An antibody Fv against ribosomal protein uL23

The binder covers a surface of large ribosomal subunit protein uL23, from a Candidatus Saccharibacteria bacterium, that takes in a strand and loop near the N-terminus, neighbouring helices and the C-terminal tail. All structures and binding effects here come from computed models of the complex, and none is measured.

Target sequence: MTPITLKPVITEKSMTMAAKGVYMFDVNPRANKPLIATAVKDQFKVDATQVRILIIKGKVKKFKGVEGQRKDKKRAYVTVKKGQKIAVFEINEEAK

Starting Fv: VH: QVQLQQSGPELVKPGVSVKISCKASGYDFDDDYIYWVKQRPGQGLEWIGWILPGFGVTKYNEKFKGKATLTADTSSSTASMQLSSLTSEDSAVYFCARLSRGAFDYWGQGTSVTVSS VL: DIVLTQSPASLAVSLGQRATISCRASESHSSSRRTTFNWYQQKPGQPPKLLIYRASNLASGIPARFSGSGSRTDFTLTINPVEADDVATYYCQQLKGVLATFGSGTKLEIK

Here is the predicted structure of the unmutated complex.
């Protein structure tokens, strides 16, 4: 089984969402809700109660006179079980 | 024991690039942010950017975009910073530091970069 | 942008006296989970050393004569009593999320 890539999105907004139990990741294109929930449990030892997926369309851009489109990004918003946290987003918390 | 060991001092000419390394030991390198900080002689501390090594996520102080490039090699537990197009303004001591629990609890010993003609 | 203003820029204190260093942030720190405030000591030729984290917590191995206090925009480092080993430059630092800002520094000397 191909591993699902979970790349944390680290911004002021995503850190605010993390305080509410919602964690933002950029994921590989084949990821779907069940695969993301499994990957989150395996990699971060937390239980996803909801997974939402957003496709961010790539912009059309010219480079050296050649028209191209940047790749789409697949972004996941993972709500975790109450009381659970993902450490890379919880930089002010004591280590467990 | 947590340790951040930086590469040695650099004396370089204007216009070249330099790469500073920061080798981590004694903790899980992949999961903690590494910050880079500049200190010019007799002056204060200025953050350059950070990297989250296990994920390759970076963020730069706007002042240092185009000047600094941050990378990490998780297999050797080494974070690196490349400084490009060096000028005399880049002469400084550069530190790496680990972020833990909202503070920089461990720092590298610093790497002196001197840009001279 | 956040600016941390330290006062005084330099301070001369007799051994055994109390030293007080102030740090003021230009913006409020109302989001407590994502904002921390720290103090560092730096001696010449050395990296900074963490003294106080999250405004008032003493870092491991730091003597109890160092203490931190304050909230919102105003923070204080207190050294009581001052000893000869305390000659150094002291920096406040704010972390808002992952954004780090350092204060201008305060040089402590023994008079």
């Amino acid at each position: 089984m191909t591993p699902i890539t979970l790349k944390p999105v680290i911004t002021e907004k995503s850190m605010t969402m993390a305080a509410k139990g919602v964690y933002m990741f950029d994921v590989n294109p084949r990821a779907n809700k069940p695969l993301i929930a499994t990957a989150v449990k395996d990699q971060f030892k937390v239980d996803a109660t909801q997974v939402r997926i957003l496709i961010i369309k790539g912009k059309v851009k010219k480079f050296k006179g050649v028209e191209g489109q940047r790749k789409d990004k697949k972004r996941a918003y993972v709500t975790v079980k109450k009381g659970q946290k993902i450490a890379v987003f919880e930089i002010n918390e004591e280590a467990k | 024991q947590v340790q951040l060991q930086q590469s040695g001092p650099e004396l370089v000419k204007p216009g070249v690039s330099v790469k500073i390394s920061c080798k981590a030991s004694g903790y899980d390198f992949d999961d903690d942010y590494i910050y880079w900080v500049k200190q010019r002689p007799g002056q204060g501390l200025e953050w350059i950017g950070w990297i989250l090594p296990g994920f390759g996520v970076t963020k730069y102080n706007e002042k240092f975009k185009g000047k600094a490039t941050l990378t990490a090699d998780t297999s050797s537990s080494t974070a690196s910073m490349q400084l490009s197009s060096l000028t005399s303004e880049d002469s400084a001591v550069y530190f790496c530091a680990r972020l833990s629990r909202g503070a920089f609890d461990y720092w590298g010993q610093g790497t002196s970069v001197t840009v001279s003609s | 942008d956040i600016v941390l203003t330290q006062s005084p820029a330099s301070l001369a204190v007799s051994l055994g006296q109390r030293a007080t260093i102030s740090c003021r942030a230009s913006e409020s720190h109302s989001s407590s989970r994502r904002t921390t405030f720290n103090w560092y000591q730096q001696k010449p030729g050395q990296p900074p050393k963490l003294l106080i984290y999250r405004a008032s917590n003493l870092a491991s191995g730091i003597p109890a004569r160092f203490s931190g206090s304050g909230s919102r925009t105003d923070f204080t480092l207190t050294i009581n009593p001052v000893e000869a080993d305390d000659v150094a430059t002291y920096y406040c630092q704010q972390l808002k999320g992952v954004l780090a800002t350092f204060g201008s520094g305060t040089k402590l000397e023994i008079k």

Numbering is sequential along each chain. Binder residues are marked VH or VL, and unmarked residues are the target's. At the outset, VH CDR-H2 lies against Lys7, Pro8, Ile10, Phe44 and Val88, while CDR-H3 runs alongside Ile91 and VL reaches Glu12, Met15 and Asn92. Each mutant is made from, and compared with, the working design, meaning the best so far.

We begin with arginine in place of VL Lys96, which forms a salt bridge with Glu12, and valine in place of VL Gly97, which grazes Ile91. Against the target, this mutant gives a predicted gain in affinity and becomes the working design. The arginine keeps the bridge, and the valine packs against Glu12 and Met15. Filling space that glycine left empty is a plausible reason, though either mutation could contribute.

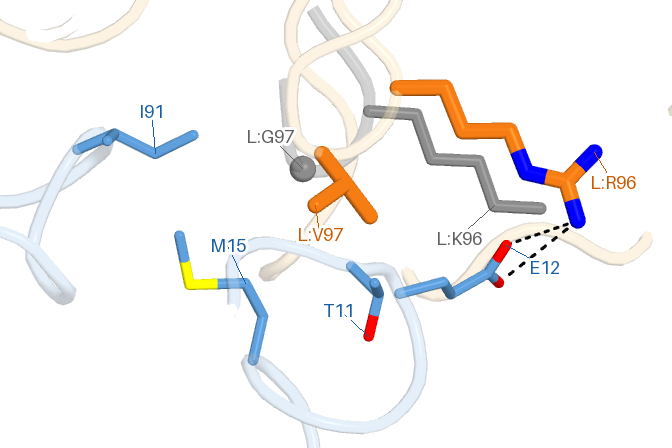
VL Lys96 to arginine and VL Gly97 to valine near Glu12, Met15 and Ile91, with old side chains gray, new ones orange and target residues blue. The close-ups each come from a single predicted structure, whose polar contacts are dashed; only those that persist from model to model count as bonds in the text.

Next come phenylalanine in place of VH Leu52, which rests on Val88, and tryptophan in place of VH Phe55, which lies against Pro8 and Phe44. With these mutations, binding is predicted to be much poorer. VH Phe52 adds Ala87, but VH Trp55 trades Pro8 for Gln43, and contacts with Lys7 and Ile10 are lost nearby. The larger side chains may unseat the loop.

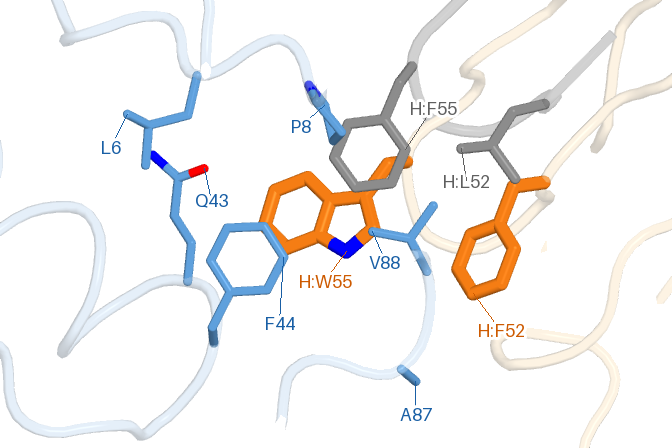
VH Leu52 to phenylalanine and VH Phe55 to tryptophan near Pro8, Gln43, Phe44 and Val88.

Valine in place of VH Phe55, the ring on Pro8 and Phe44, is paired with glutamine in place of VL Leu95, which only brushes Ile91 and Asn92. The pair is computed to be strongly unfavorable for binding. No reliable docking emerges, so there are no new contacts to read. Valine may be too short to replace the ring.

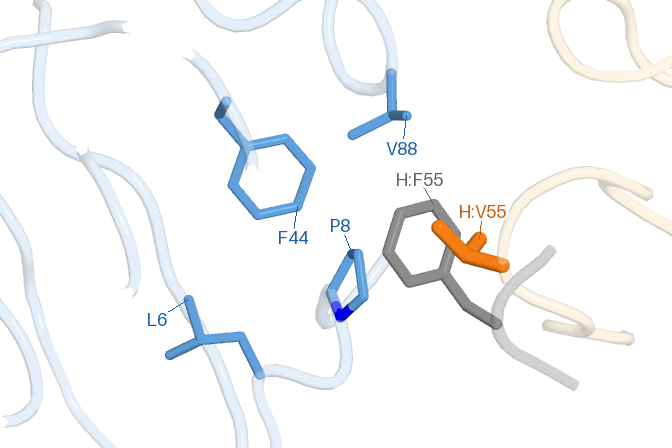
VH Phe55 to valine near Leu6, Pro8, Phe44 and Val88.

In CDR-L3, glutamine goes in place of VL Val97, which contacts Glu12 and Met15, and tryptophan in place of VL Val98, which contacts Ile10 and Ile91. Introducing these decreases predicted affinity. The glutamine lets go of Met15, and the tryptophan skims the surface without settling on it. Compact nonpolar side chains seem to fit here more closely.

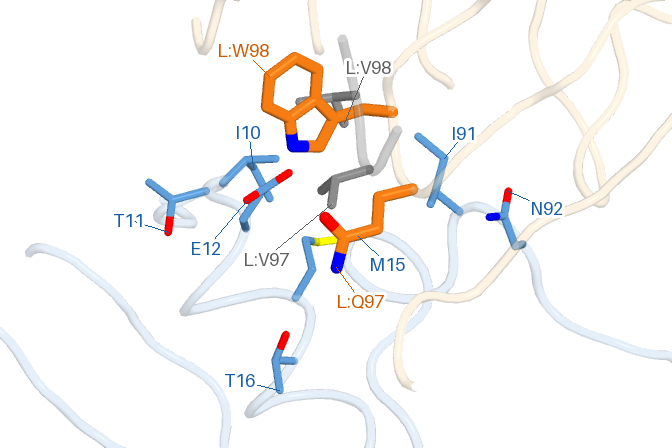
VL Val97 to glutamine and VL Val98 to tryptophan near Ile10, Glu12, Met15 and Ile91.

Now take methionine in place of VH Gly102, whose backbone hydrogen-bonds to that of Ile91, and asparagine in place of VL Arg34, now only lightly touching Thr16 and Asn92. This mutant shows reduced binding in the model. The backbone bond survives, the methionine packs against Ile91 and Asn92, and the asparagine stays peripheral. Other contacts are even added, so the contacts do not explain the loss.

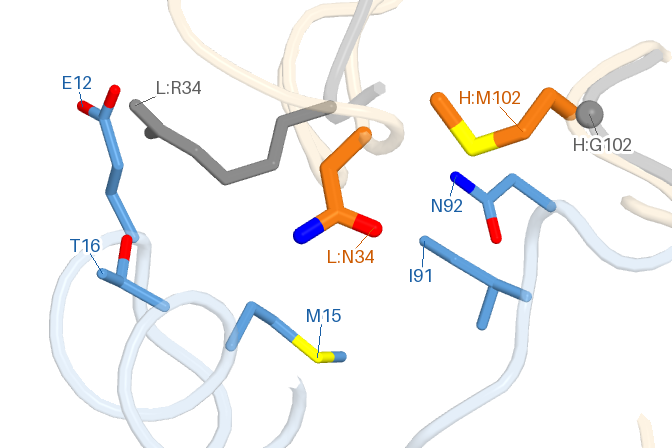
VH Gly102 to methionine and VL Arg34 to asparagine near Met15, Thr16, Ile91 and Asn92.

Phenylalanine in place of VH Leu52, over Val88, returns with tyrosine in place of the loosely engaged VL Arg34. The result is essentially no change in predicted affinity, and neither is kept. The tyrosine packs against Met15 and Ile91 and hydrogen-bonds to the Met15 backbone. The binder also shifts, with VH Phe55 leaving Pro8, so gains and losses may cancel. Since VH Phe52 is tolerated here, suspicion for the earlier loss moves toward VH Trp55.

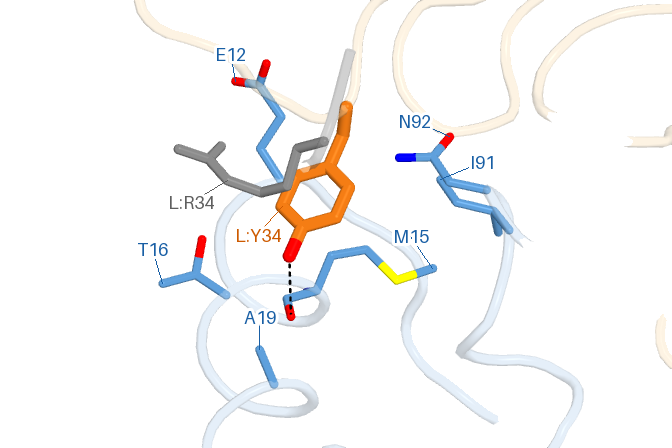
VL Arg34 to tyrosine near Met15, Thr16 and Ile91.

Consider methionine in place of VH Val57, which sits on Lys7, with glutamine in place of VL Val97, beside Glu12 and Met15. If both are made, binding is expected to be much poorer. The methionine extends to Ile10, but the glutamine loses Glu12 and VH Tyr33 loses Ile91. The longer side chains may disturb the central packing, although these changes hardly explain so large a drop.

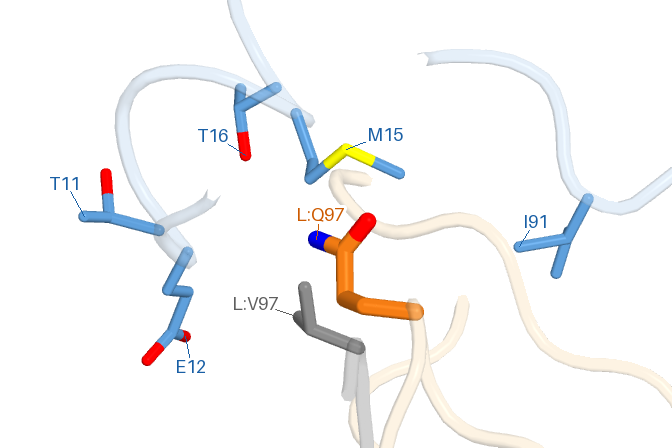
VL Val97 to glutamine near Glu12, Met15 and Thr16.

Around Ile91 we have phenylalanine in place of VH Leu99, which packs against it, and isoleucine in place of VL Leu95, which grazes it. This combination is predicted to be unfavorable for binding. The ring still meets Ile91, while the isoleucine makes no lasting contact. All these side chains are nonpolar, so shape is the likelier issue.

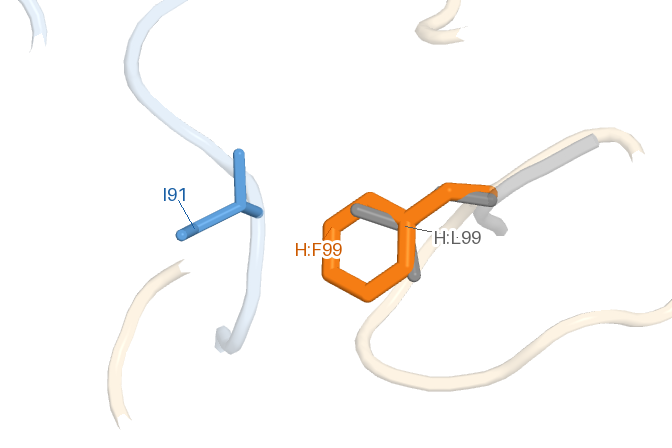
VH Leu99 to phenylalanine beside Ile91.

The next mutant has leucine in place of VH Trp50, which covers Ile10, and aspartate in place of VH Arg101, now salt-bridged to Glu94. Introducing them sharply decreases computed affinity. The leucine has no stable target contact, and the aspartate merely brushes Ile91. Ile10 loses its aromatic cover and a negative charge is set near an acidic tail, and either could be costly.

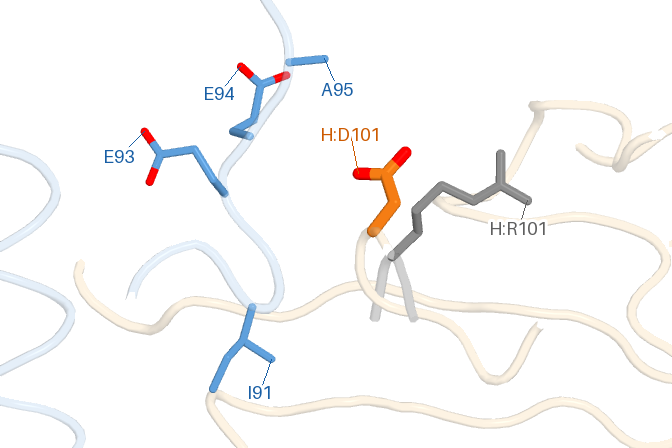
VH Arg101 to aspartate near Ile91, Glu93 and Glu94.

Within CDR-H3, tyrosine goes in place of VH Leu99 and glutamine in place of VH Gly102, which hold Ile91 by packing and by a backbone hydrogen bond respectively. The mutant shows greatly reduced binding in the prediction. Both interactions disappear, and the glutamine lies against Asn92 instead. The added bulk probably keeps the loop from closing on Ile91.

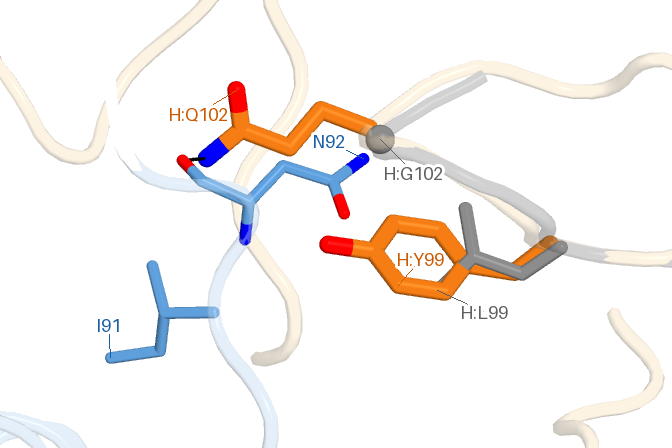
VH Leu99 to tyrosine and VH Gly102 to glutamine near Ile91 and Asn92.

In CDR-L1, tyrosine in place of VL Arg34, at the fringe of Thr16 and Asn92, accompanies isoleucine in place of VL Thr36, which contacts Asn92. The model gives a loss in affinity. The tyrosine again bonds to the Met15 backbone, and the isoleucine retains Asn92. The contacts show no clear cause, though a purely nonpolar neighbour may suit Asn92 less well.

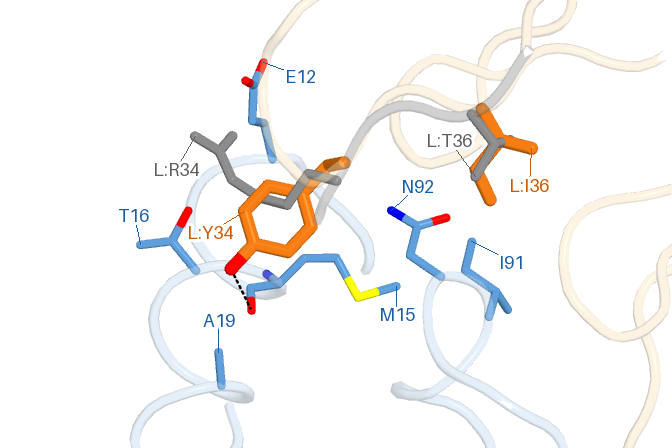
VL Arg34 to tyrosine and VL Thr36 to isoleucine near Met15, Thr16 and Asn92.

Arginine goes in place of VH Tyr33, which contacts Ile10 and Ile91 and hydrogen-bonds to the Val88 backbone, and aspartate in place of VH Leu52, on Val88. With both made, predicted binding is comparable, and the working design stays. The binder shifts, the arginine bonds to the backbone of Ala87 and Glu90, and VH Trp50 and VH Val57 move onto Val88, which the aspartate scarcely reaches. This rearrangement seems to make up for the lost packing.

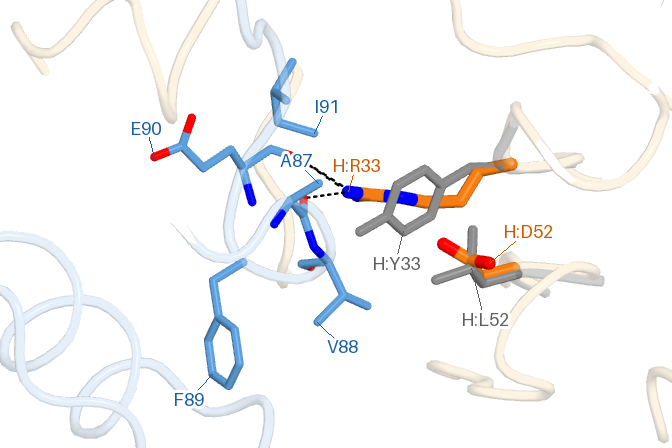
VH Tyr33 to arginine and VH Leu52 to aspartate near Ala87, Val88 and Glu90, with the old binder laid onto the new pose.

Back in CDR-H2, we try methionine in place of VH Phe55, on Pro8 and Phe44, and isoleucine in place of VH Val57, on Lys7. These are predicted to be highly unfavorable for binding. The complex cannot be modelled with confidence. Smaller, larger and flexible replacements for VH Phe55 have each accompanied a large loss, suggesting that the phenyl ring's shape matters, though none is tested alone.

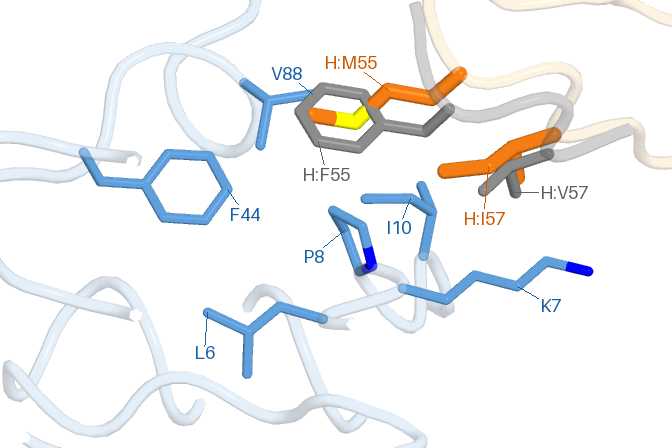
VH Phe55 to methionine and VH Val57 to isoleucine near Lys7, Pro8 and Phe44.

Tryptophan in place of VH Asp31, which just reaches Val88, comes with leucine in place of VL Arg34, which just reaches Thr16 and Asn92. Introducing them increases predicted affinity, and both pass into the working design. The tryptophan packs against Phe44 and Val88, the leucine against Met15, and VH Arg101 gains a backbone hydrogen bond with Glu93. Swapping underused charges for nonpolar groups beside hydrophobic surface probably helps, but the credit cannot be divided.

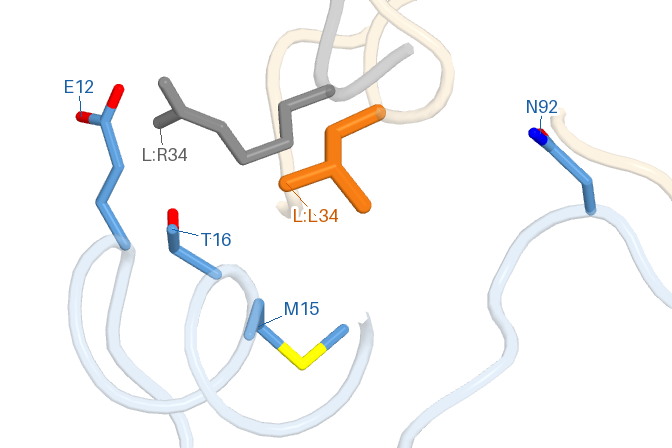
VL Arg34 to leucine near Glu12, Met15 and Thr16.

On this new background, glutamate goes in place of VH Ser100, which contacts Ala95 and hydrogen-bonds to its backbone, and threonine in place of VL Val98, on Ile10 and Ile91. The mutant shows reduced binding in the model. The glutamate makes no persistent contact, the threonine only skims the isoleucines, and the Glu93 bond goes. The acidic tail may repel glutamate, and a hydroxyl is probably a poor partner for the isoleucines.

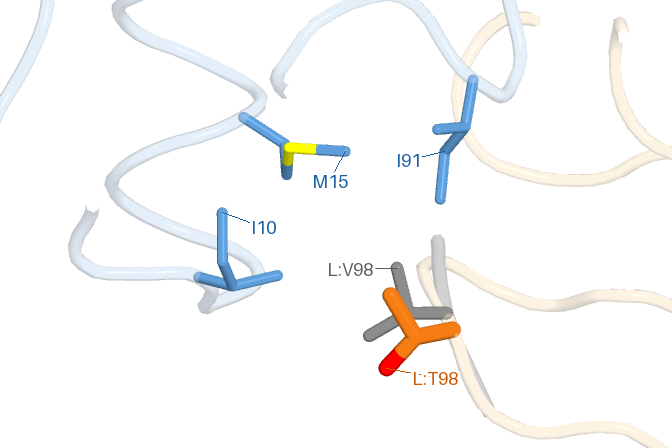
VL Val98 to threonine near Ile10, Met15 and Ile91.

Next are leucine in place of VH Tyr33, which contacts Ile10 and bonds to the Val88 backbone, and isoleucine in place of VL Arg54, which bonds to the Asn92 backbone. Against the target, this gives a computed loss in affinity. Both new residues make only glancing contact, and VH Arg101 bonds to Ile91 instead of Glu93. Neither new side chain can donate a hydrogen bond, which is the likely cost.

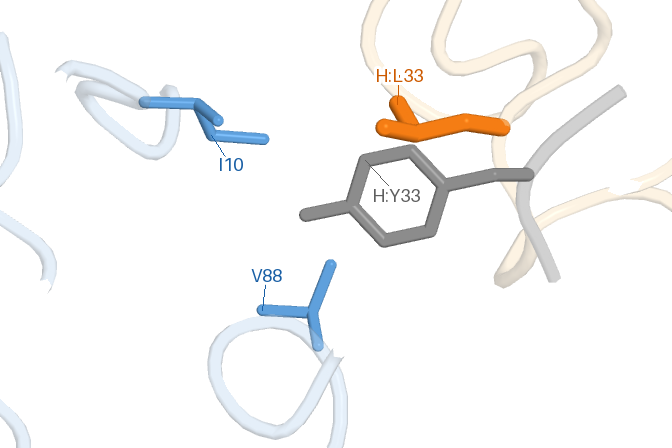
VH Tyr33 to leucine near Ile10 and Val88.

Asparagine goes in place of VH Arg98, which lies against Ala95, and serine in place of VH Arg101, which lies along Glu93 and Glu94. If both are made, binding is expected to be far poorer. No dependable binding mode is found. Removing these long, positive side chains plausibly releases the acidic tail.

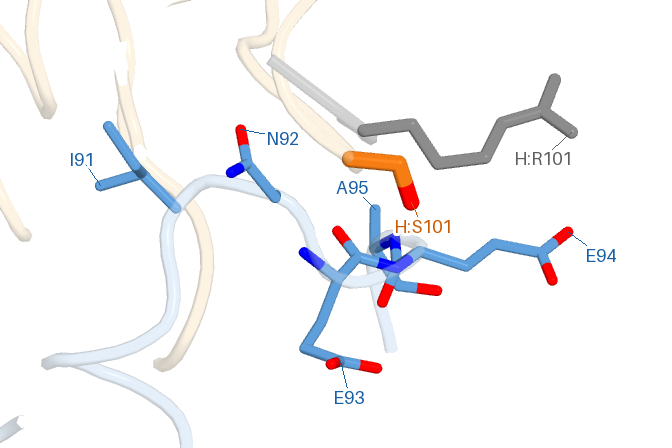
VH Arg101 to serine near Glu93, Glu94 and Ala95, with the mutant laid onto the earlier design's pose.

Phenylalanine in place of VH Tyr33, the partner of Ile10 and the Val88 backbone, joins glutamine in place of VL Val97, on Glu12 and Met15. The pair is modelled as unfavorable for binding. The ring contacts Ile10 and Ile91 but lacks the hydroxyl that bonded to Val88. The glutamine hydrogen-bonds to Thr16 and the Glu12 backbone, yet VL Leu34 leaves Met15 and the Glu93 bond is lost. The new polar contacts apparently do not repay these losses.

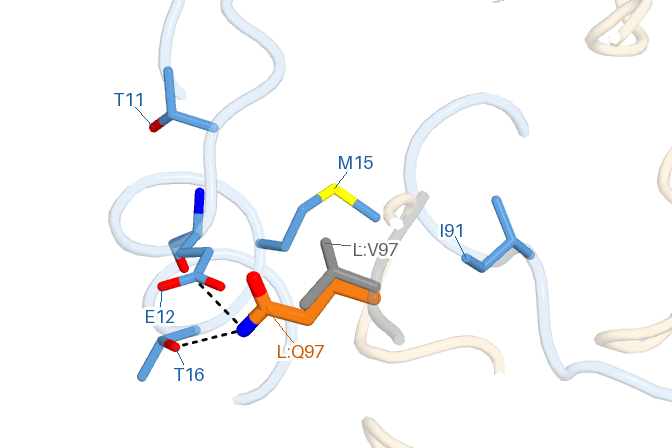
VL Val97 to glutamine near Glu12, Met15 and Thr16.

The best design overall carries VH Trp31 with VL Leu34, VL Arg96 and VL Val97. Its modelled interface is confident, and it is predicted to bind far better than the starting Fv.

Final Fv: VH: QVQLQQSGPELVKPGVSVKISCKASGYDFDWDYIYWVKQRPGQGLEWIGWILPGFGVTKYNEKFKGKATLTADTSSSTASMQLSSLTSEDSAVYFCARLSRGAFDYWGQGTSVTVSS VL: DIVLTQSPASLAVSLGQRATISCRASESHSSSRLTTFNWYQQKPGQPPKLLIYRASNLASGIPARFSGSGSRTDFTLTINPVEADDVATYYCQQLRVVLATFGSGTKLEIK

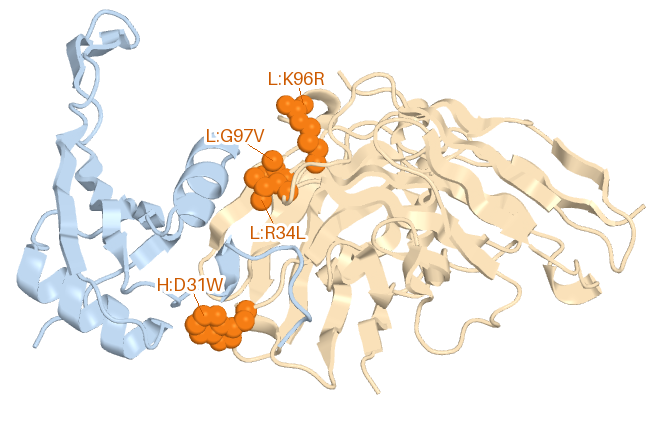
The whole final complex, with the target pale blue, the binder pale orange and side chains that differ from the start as orange spheres.

Because the mutations come in pairs, preferences at single positions remain inferences. The predictions favor close nonpolar cover of the target's hydrophobic residues: VH Phe55 and VH Trp31 over Phe44 and Val88, VH Trp50 and VL Val98 on Ile10, VH Leu99 on Ile91, and VL Leu34 and VL Val97 on Met15. They favor positive side chains near the acidic residues, with VL Arg96 at Glu12 and VH Arg98 and VH Arg101 along the tail. The target's exposed backbone is best met by hydrogen-bond donors at VH 33, VH 100 and VL 54, with glycine at VH 102 letting the loop lie close to Ile91. They argue against replacing VH Phe55, enlarging VH Val57, VH Leu99 or VH Gly102, putting polar or bulky groups at VL 97 and VL 98, and adding acidic residues to CDR-H3.